Binder edits against a DUF559 domain-containing protein

The target was a DUF559 domain-containing protein from Bacillota.

Target sequence: MRVEPSITAAQKKLAQGLREKKIPFQENQTVAGWEVDILIPSGYLAVEIDGFYHLSTAQQLKDEEKTAQLTAAGYHVLRFTNTEIHEDCAACVELISDLLEKYKTRVKEAQKTDPAGDDWREDLRKLRERLEGEKGEA

Starting minibinder sequence: MSEEELERIIEQIRIHLLILFDEAKDADRDGVEKRRRRYIRHLERMAKTFKKMGDQFEELDKILEEFLKAAKKQ

All complexes described here were modelled, and the binding outcomes drawn from them are predictions rather than measurements.

The first mutant carried K62L/I63L in helix 3 of the binder. Its parent, the starting design, could not be placed reliably on the target, so neither old residue had known contacts. Predicted binding stayed about the same, and the edits were dropped. The mutant's placement was uncertain too.

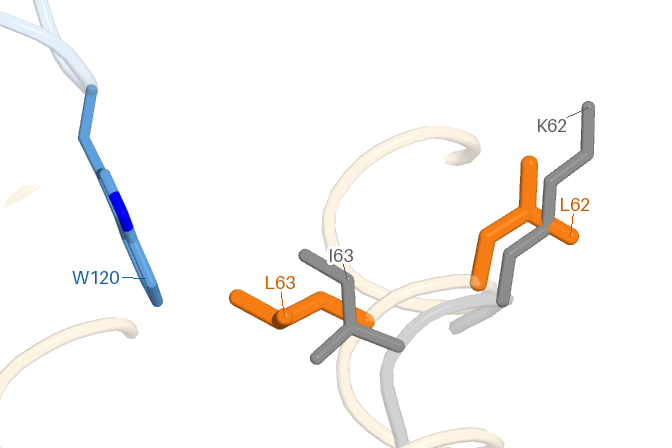
K62L/I63L near target W120, with the binders superimposed, old side chains in gray, new ones in orange and target residues in blue. Each close-up shows one of several predicted models, with close polar atoms joined by dashes; the discussion ignores those that don't recur across predictions.

L18I exchanged a helix 1 leucine, also without known partners, for its isomer. The mutant was predicted to bind about as well as the parent and was not kept. Moving the branch point of this side chain still gave no clear binding mode.

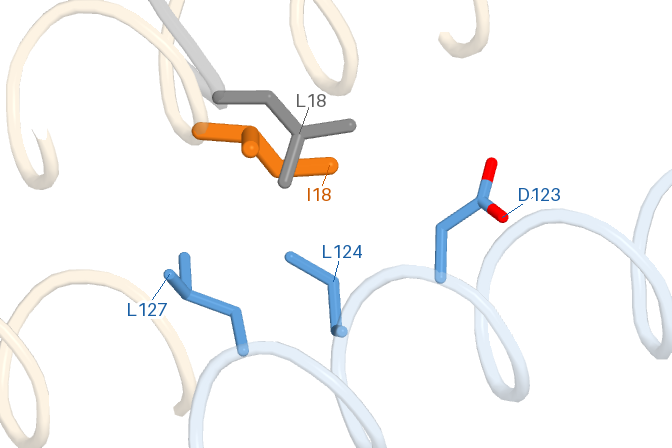
L18I near target D123, L124 and L127, with the binders superimposed.

I15L/L60Q combined a conservative edit in helix 1 with a polar one in helix 3, at positions whose contacts were likewise unknown. This pair was predicted to bind worse and was discarded. Neither model was reliable enough to show why.

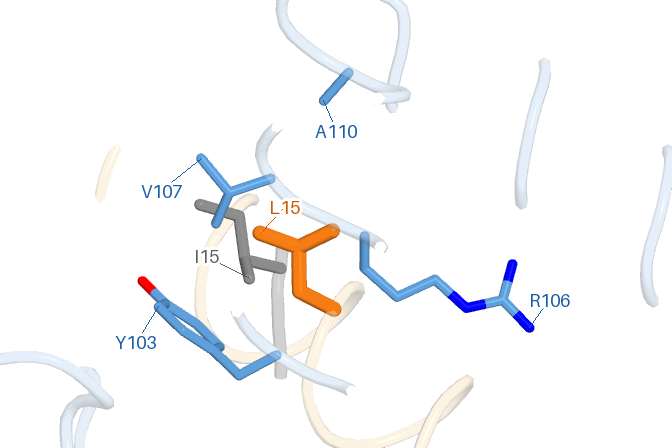
I15L with target Y103, R106, V107 and A110.

E7N/M46F/M53N changed helix 1, helix 2 and a loop, where no contacts could yet be assigned. The mutant was predicted to bind far better and became the parent. It took up a definite position on the target, with F46 against target A72, while N7 and N53 had no consistent partners. The rigid ring may have helped seat helix 2, but the gain could not be assigned to any one edit.

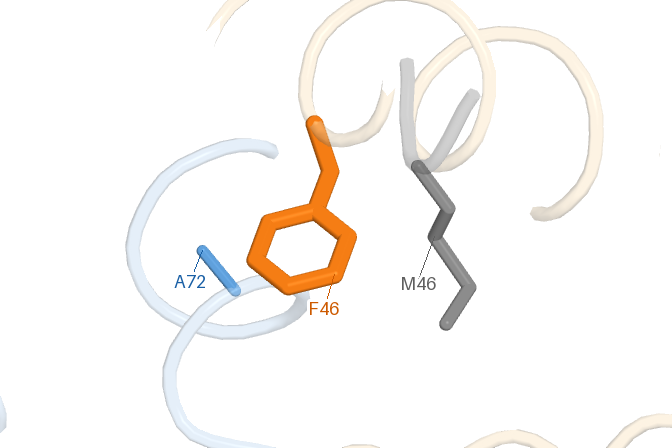
M46F beside target A72, with the binders superimposed.

Q12N/H16R altered one face of helix 1. Q12 had rested against target Y44, G74 and Y103 and hydrogen-bonded to Y103. H16 had bonded to the backbone of target Y44 while lying among Y44, H76 and Y103. The mutant was predicted to bind worse, so the parent stayed. Its placement became uncertain, perhaps because asparagine fell short or arginine fitted this aromatic patch poorly.

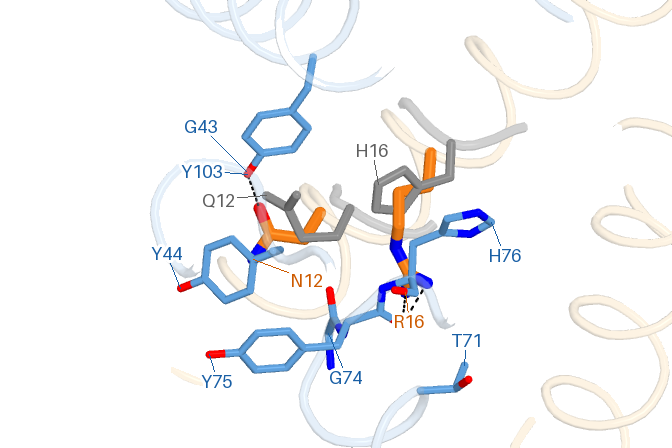
Q12N/H16R with target Y44, G74, H76, Y103 and their neighbours.

I9V/L43N/A70H put an edit in each helix. I9 had touched target A72 and A73, L43 had grazed target T71, and A70 had met target E132. Predicted binding was far worse, and the set was dropped. No dependable complex remained to explain it, although asparagine in place of a helical leucine could have destabilized the binder itself.

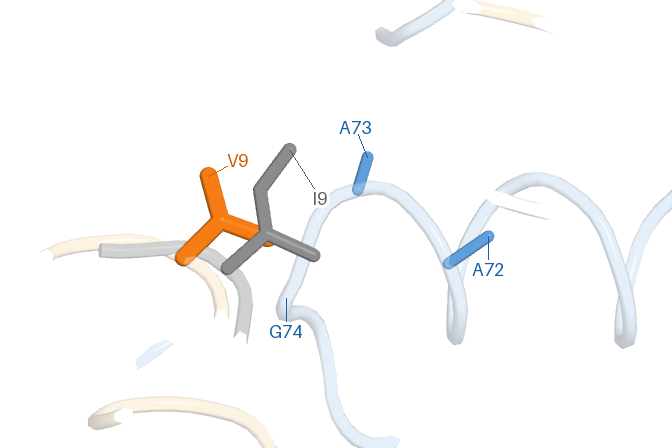
I9V with target A72, A73 and G74.

I13H replaced a helix 1 residue that had made no lasting contact with the target. Predicted to bind better, this mutant became the parent. H13 lay against target T71, G74 and Y75 and hydrogen-bonded to the T71 backbone, which suggested that a ring able both to pack and to bond suited this site. The binder also shifted. H16 gained a bond to the backbone of target G43, I19 reached target L99 and H42 reached target L78, while binder R8 and Q12 lost hydrogen bonds.

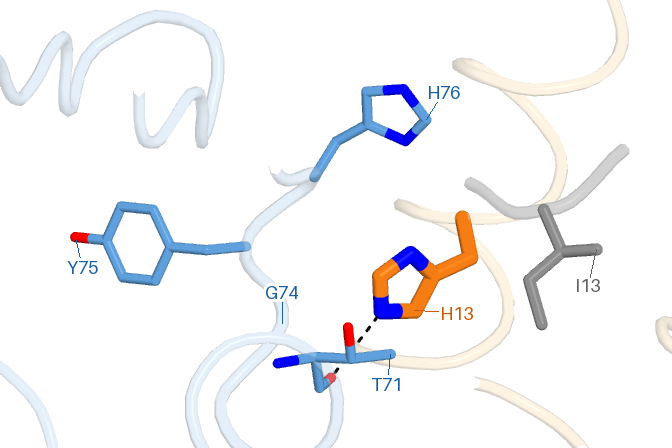
I13H with target T71, G74, Y75 and H76.

In E23Y/F67M, the helix 1 glutamate had formed a salt bridge with target K102, though it also sat near the negative charge of target D98. F67, in helix 3, had no regular target partner. The mutant was predicted to bind far worse and was set aside. Y23 leaned on target L95, M67 made no consistent contact, and binder I19 lost touch with target R106. Losing the salt bridge was a plausible cause, but F67M might also have disturbed the binder's fold.

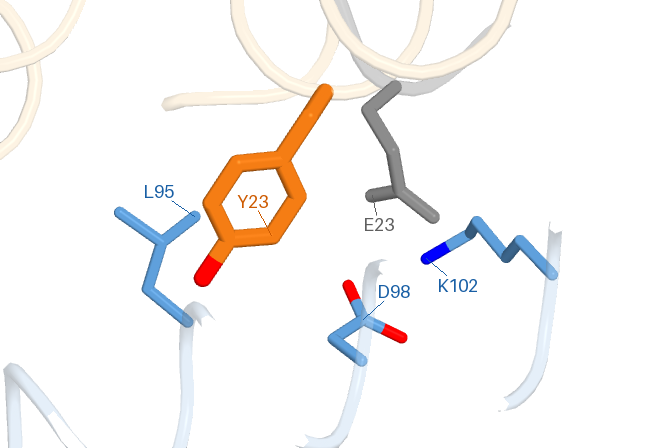
E23Y with target L95, D98 and K102.

R14Y/L18K moved a positive charge one turn along helix 1. R14 had rested on target W120, and L18 had only brushed target R106 and D123. The pair was predicted to bind better and was carried forward into a new parent. Y14 packed against target W120 and L124, K18 formed a salt bridge with target D123, and a shift of the binder brought I63 onto target L127. Each new side chain appeared to match its surroundings, though this mutant alone could not separate their effects.

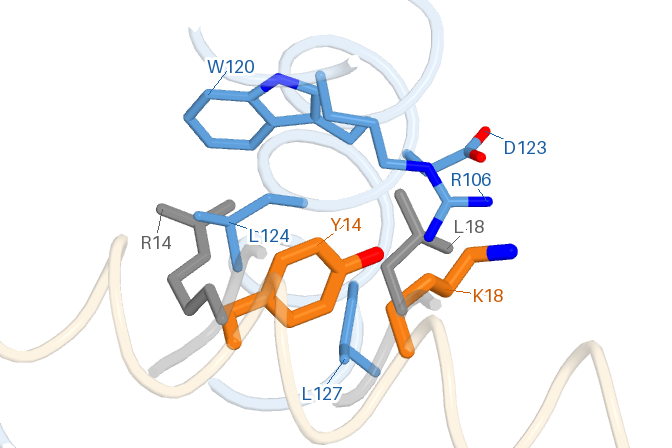
R14Y/L18K with target R106, W120, D123, L124 and L127, with the binders superimposed.

I15L/H16M/T49A changed residues in helices 1 and 2. I15 had contacted target Y103, R106 and W120. H16 had nestled among target Y44, L45, H76, L99 and Y103 while bonding to the G43 backbone, and T49 had bonded to target T67 and touched R79. The mutant was predicted to bind worse and was not kept. L15 traded target W120 for V107, M16 retained only target H76, L99 and Y103, and A49 met target T71. Neither methionine nor alanine could supply the old hydrogen bonds, which probably contributed.

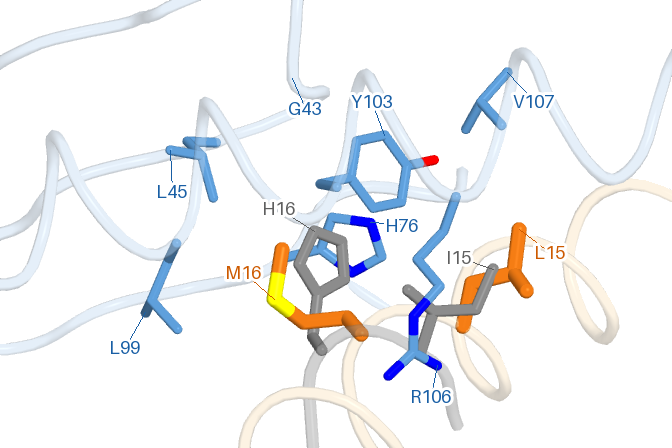
I15L/H16M with target G43, L45, H76, L99, Y103, R106 and V107.

K18L restored the original leucine in place of the lysine paired with target D123, leaving binder Y14 unchanged. The reversion was predicted to bind far worse, and K18 stayed. L18 settled against target R106 and L127 as the binder shifted, and H16 drew away from target Y44 and L99. A new hydrogen bond from Y14 to target D123 evidently did not compensate, pointing to an important role for the lysine's salt bridge.

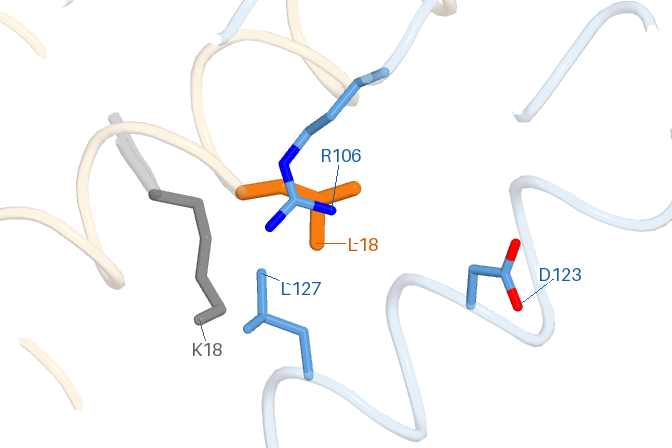
K18L with target R106, D123 and L127.

R38K kept the charge of a helix 2 arginine that had bridged to target D88 and lain along target A91 and L95. Binding was predicted to be far worse, and the edit was dropped. The mutant could no longer be positioned with confidence. Charge alone seemed insufficient here, and arginine's longer reach and broad guanidinium group probably mattered.

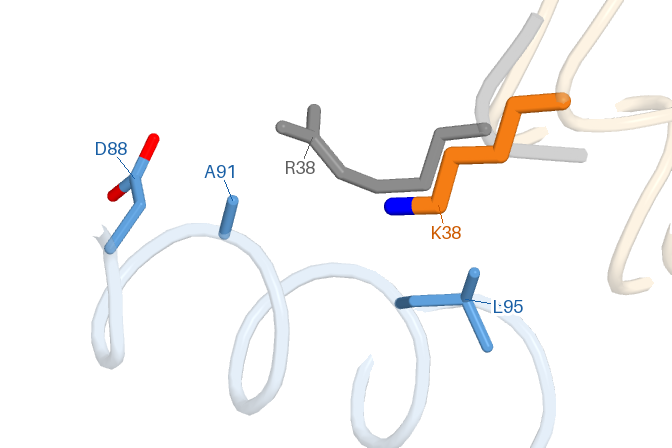
R38K near target D88, A91 and L95, with the binders superimposed.

R35H, one turn earlier in helix 2, replaced an arginine that had formed salt bridges with target E94 and D98. The mutant was predicted to bind far worse than the parent, which was retained. No clear binding mode survived. Histidine is shorter and mostly uncharged at neutral pH, so it was unlikely to engage this acidic pair in the same way.

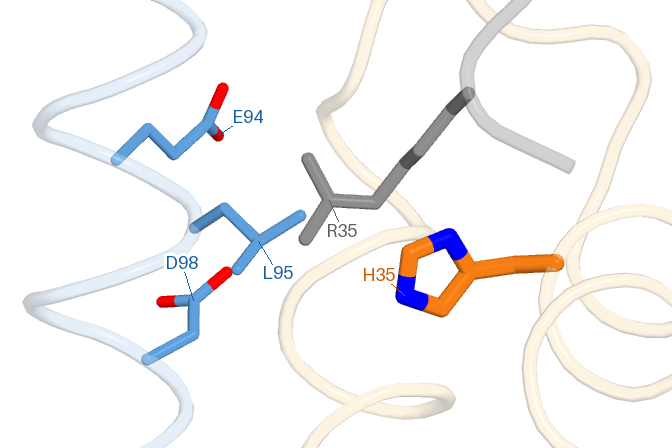
R35H near target E94, L95 and D98, with the binders superimposed.

I9P/K18N/E59L edited helices 1 and 3. I9 had touched target G74, while K18 and E59 had formed salt bridges with target D123 and R128, respectively. Together the edits were predicted to make binding far worse, and none was kept. P9 lay against target A72, A73 and G74, N18 only skimmed target R106 and W120, and L59 rested on target R128 and L131. The lost salt bridges offered one explanation, and proline may also have strained helix 1.

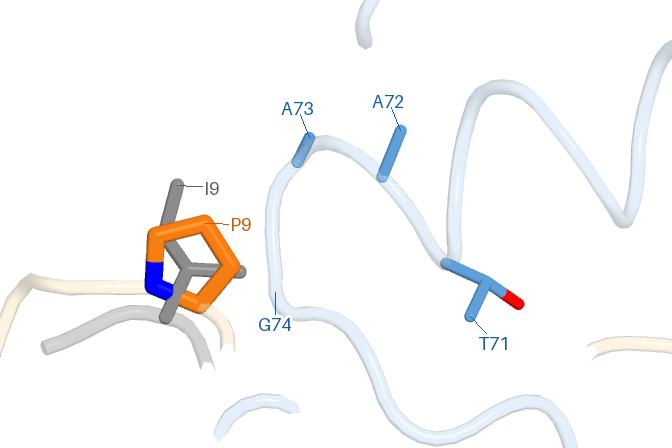
I9P with target T71, A72, A73 and G74.

T49Q lengthened a polar helix 2 residue that had hydrogen-bonded to target T67 and packed against T67 and R79. Predicted binding was essentially unchanged, so the parent stood. Q49 still touched target T67 but made no hydrogen bond to it, and binder R45 lost its packing against target R79. The threonine's bond therefore seemed dispensable, at least with glutamine in its place.

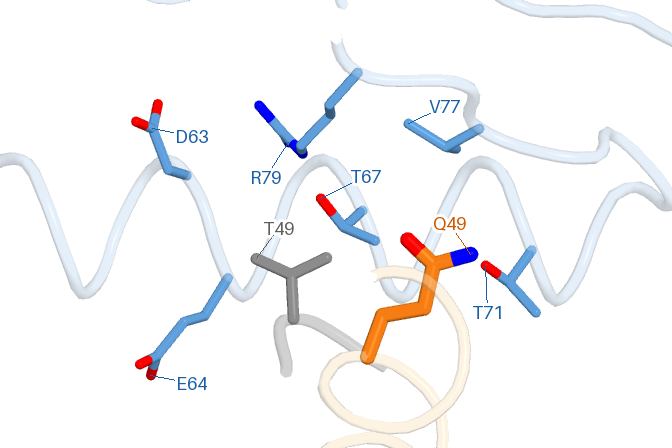
T49Q with target T67, T71, R79 and their neighbours.

K18L/R38K joined two earlier edits, replacing the binder's salt-bridge partners for target D123 and D88. This mutant was predicted to bind far worse and was discarded. Its contacts could not be read reliably, but the result agreed with the effect of each edit alone.

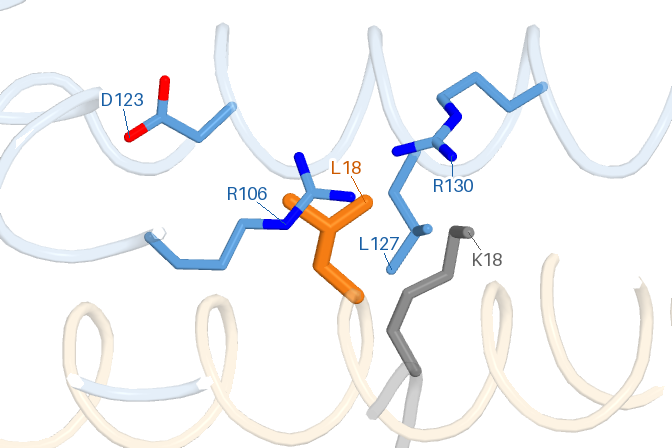
K18L with target R106, D123, L127 and R130.

M1H/R35L/F46I changed the binder's first residue and two in helix 2. M1 had scarcely reached target A72, R35 had paired with target E94 and D98, and F46 had by now come to rest on target H76. The prediction was for far worse binding, and the parent remained. The mutant had no well-defined position on the target. Loss of the R35 salt bridges would fit the result for R35H, although the other edits may have added to it.

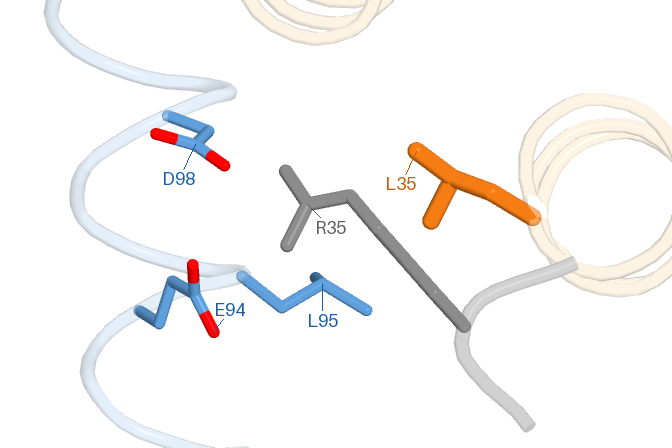
R35L near target E94, L95 and D98, with the binders superimposed.

K18G removed the side chain that had paired with target D123. The mutant was predicted to bind far worse and was not adopted. G18 made only glancing contact with target R106, and binder R38 and R45 lost packing against target L95 and R79. Glycine may have loosened the helix, but the missing salt bridge was common to every replacement of K18.

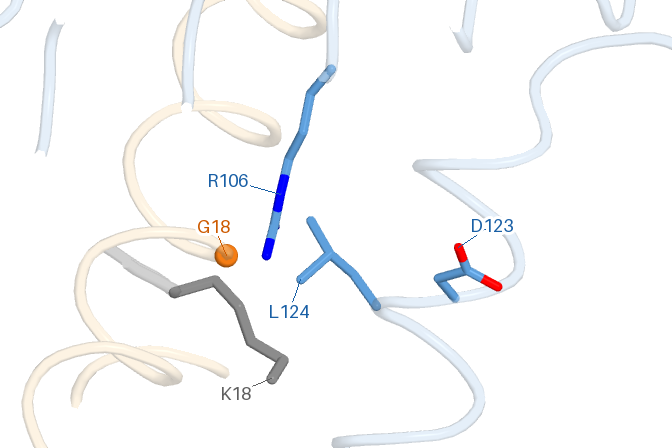
K18G with target R106, D123 and L124.

E23A/R35Y/F50Y replaced two charged residues and a loop phenylalanine. E23 had bridged to target K102, R35 had bridged to target E94 and D98, and F50 had sat on target T71. Predicted to bind far worse, the mutant was dropped. A23 had no consistent partner, Y35 merely brushed target A91 and E94, and Y50 stayed on target T71. The binder shifted, and its H13 and H16 lost some packing. The missing charge pairs were the likeliest cause, though their shares could not be separated.

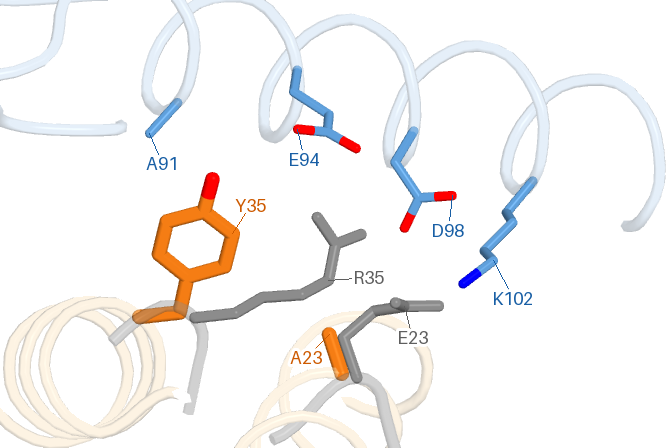
E23A/R35Y with target A91, E94, D98 and K102.

The best design overall was the parent established by R14Y/L18K, which carried E7N/I13H/R14Y/L18K/M46F/M53N. It was predicted to bind far better than the starting design, and its interface was modelled with confidence.

Final sequence: MSEEELNRIIEQHYIHLKILFDEAKDADRDGVEKRRRRYIRHLERFAKTFKKNGDQFEELDKILEEFLKAAKKQ

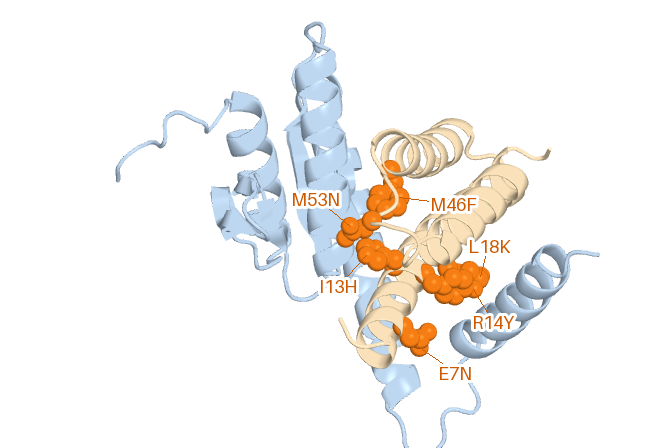
The whole final complex, with the target in pale blue, the binder in pale orange and side chains that differ from the start as orange spheres.

The predictions favored a binder that met the target's acidic residues with long, positive side chains. Single edits supported lysine at binder position 18 for target D123, arginine at 35 for target E94 and D98, and arginine at 38 for target D88. They also supported histidine at 13, where it could pack and bond to the backbone of target T71.

Other preferences rested on combined edits and were less certain. These were histidine at 16 among target Y44, H76 and Y103, tyrosine at 14 and isoleucine at 15 against target W120, phenylalanine at 46 on target H76, and glutamates at 23 and 59 facing target K102 and R128. Position 49 accepted either threonine or glutamine. The changes to avoid, by these predictions, were trading a salt bridge for hydrophobic packing, putting a neutral residue at 18 or 35, and treating lysine as a substitute for arginine at 38.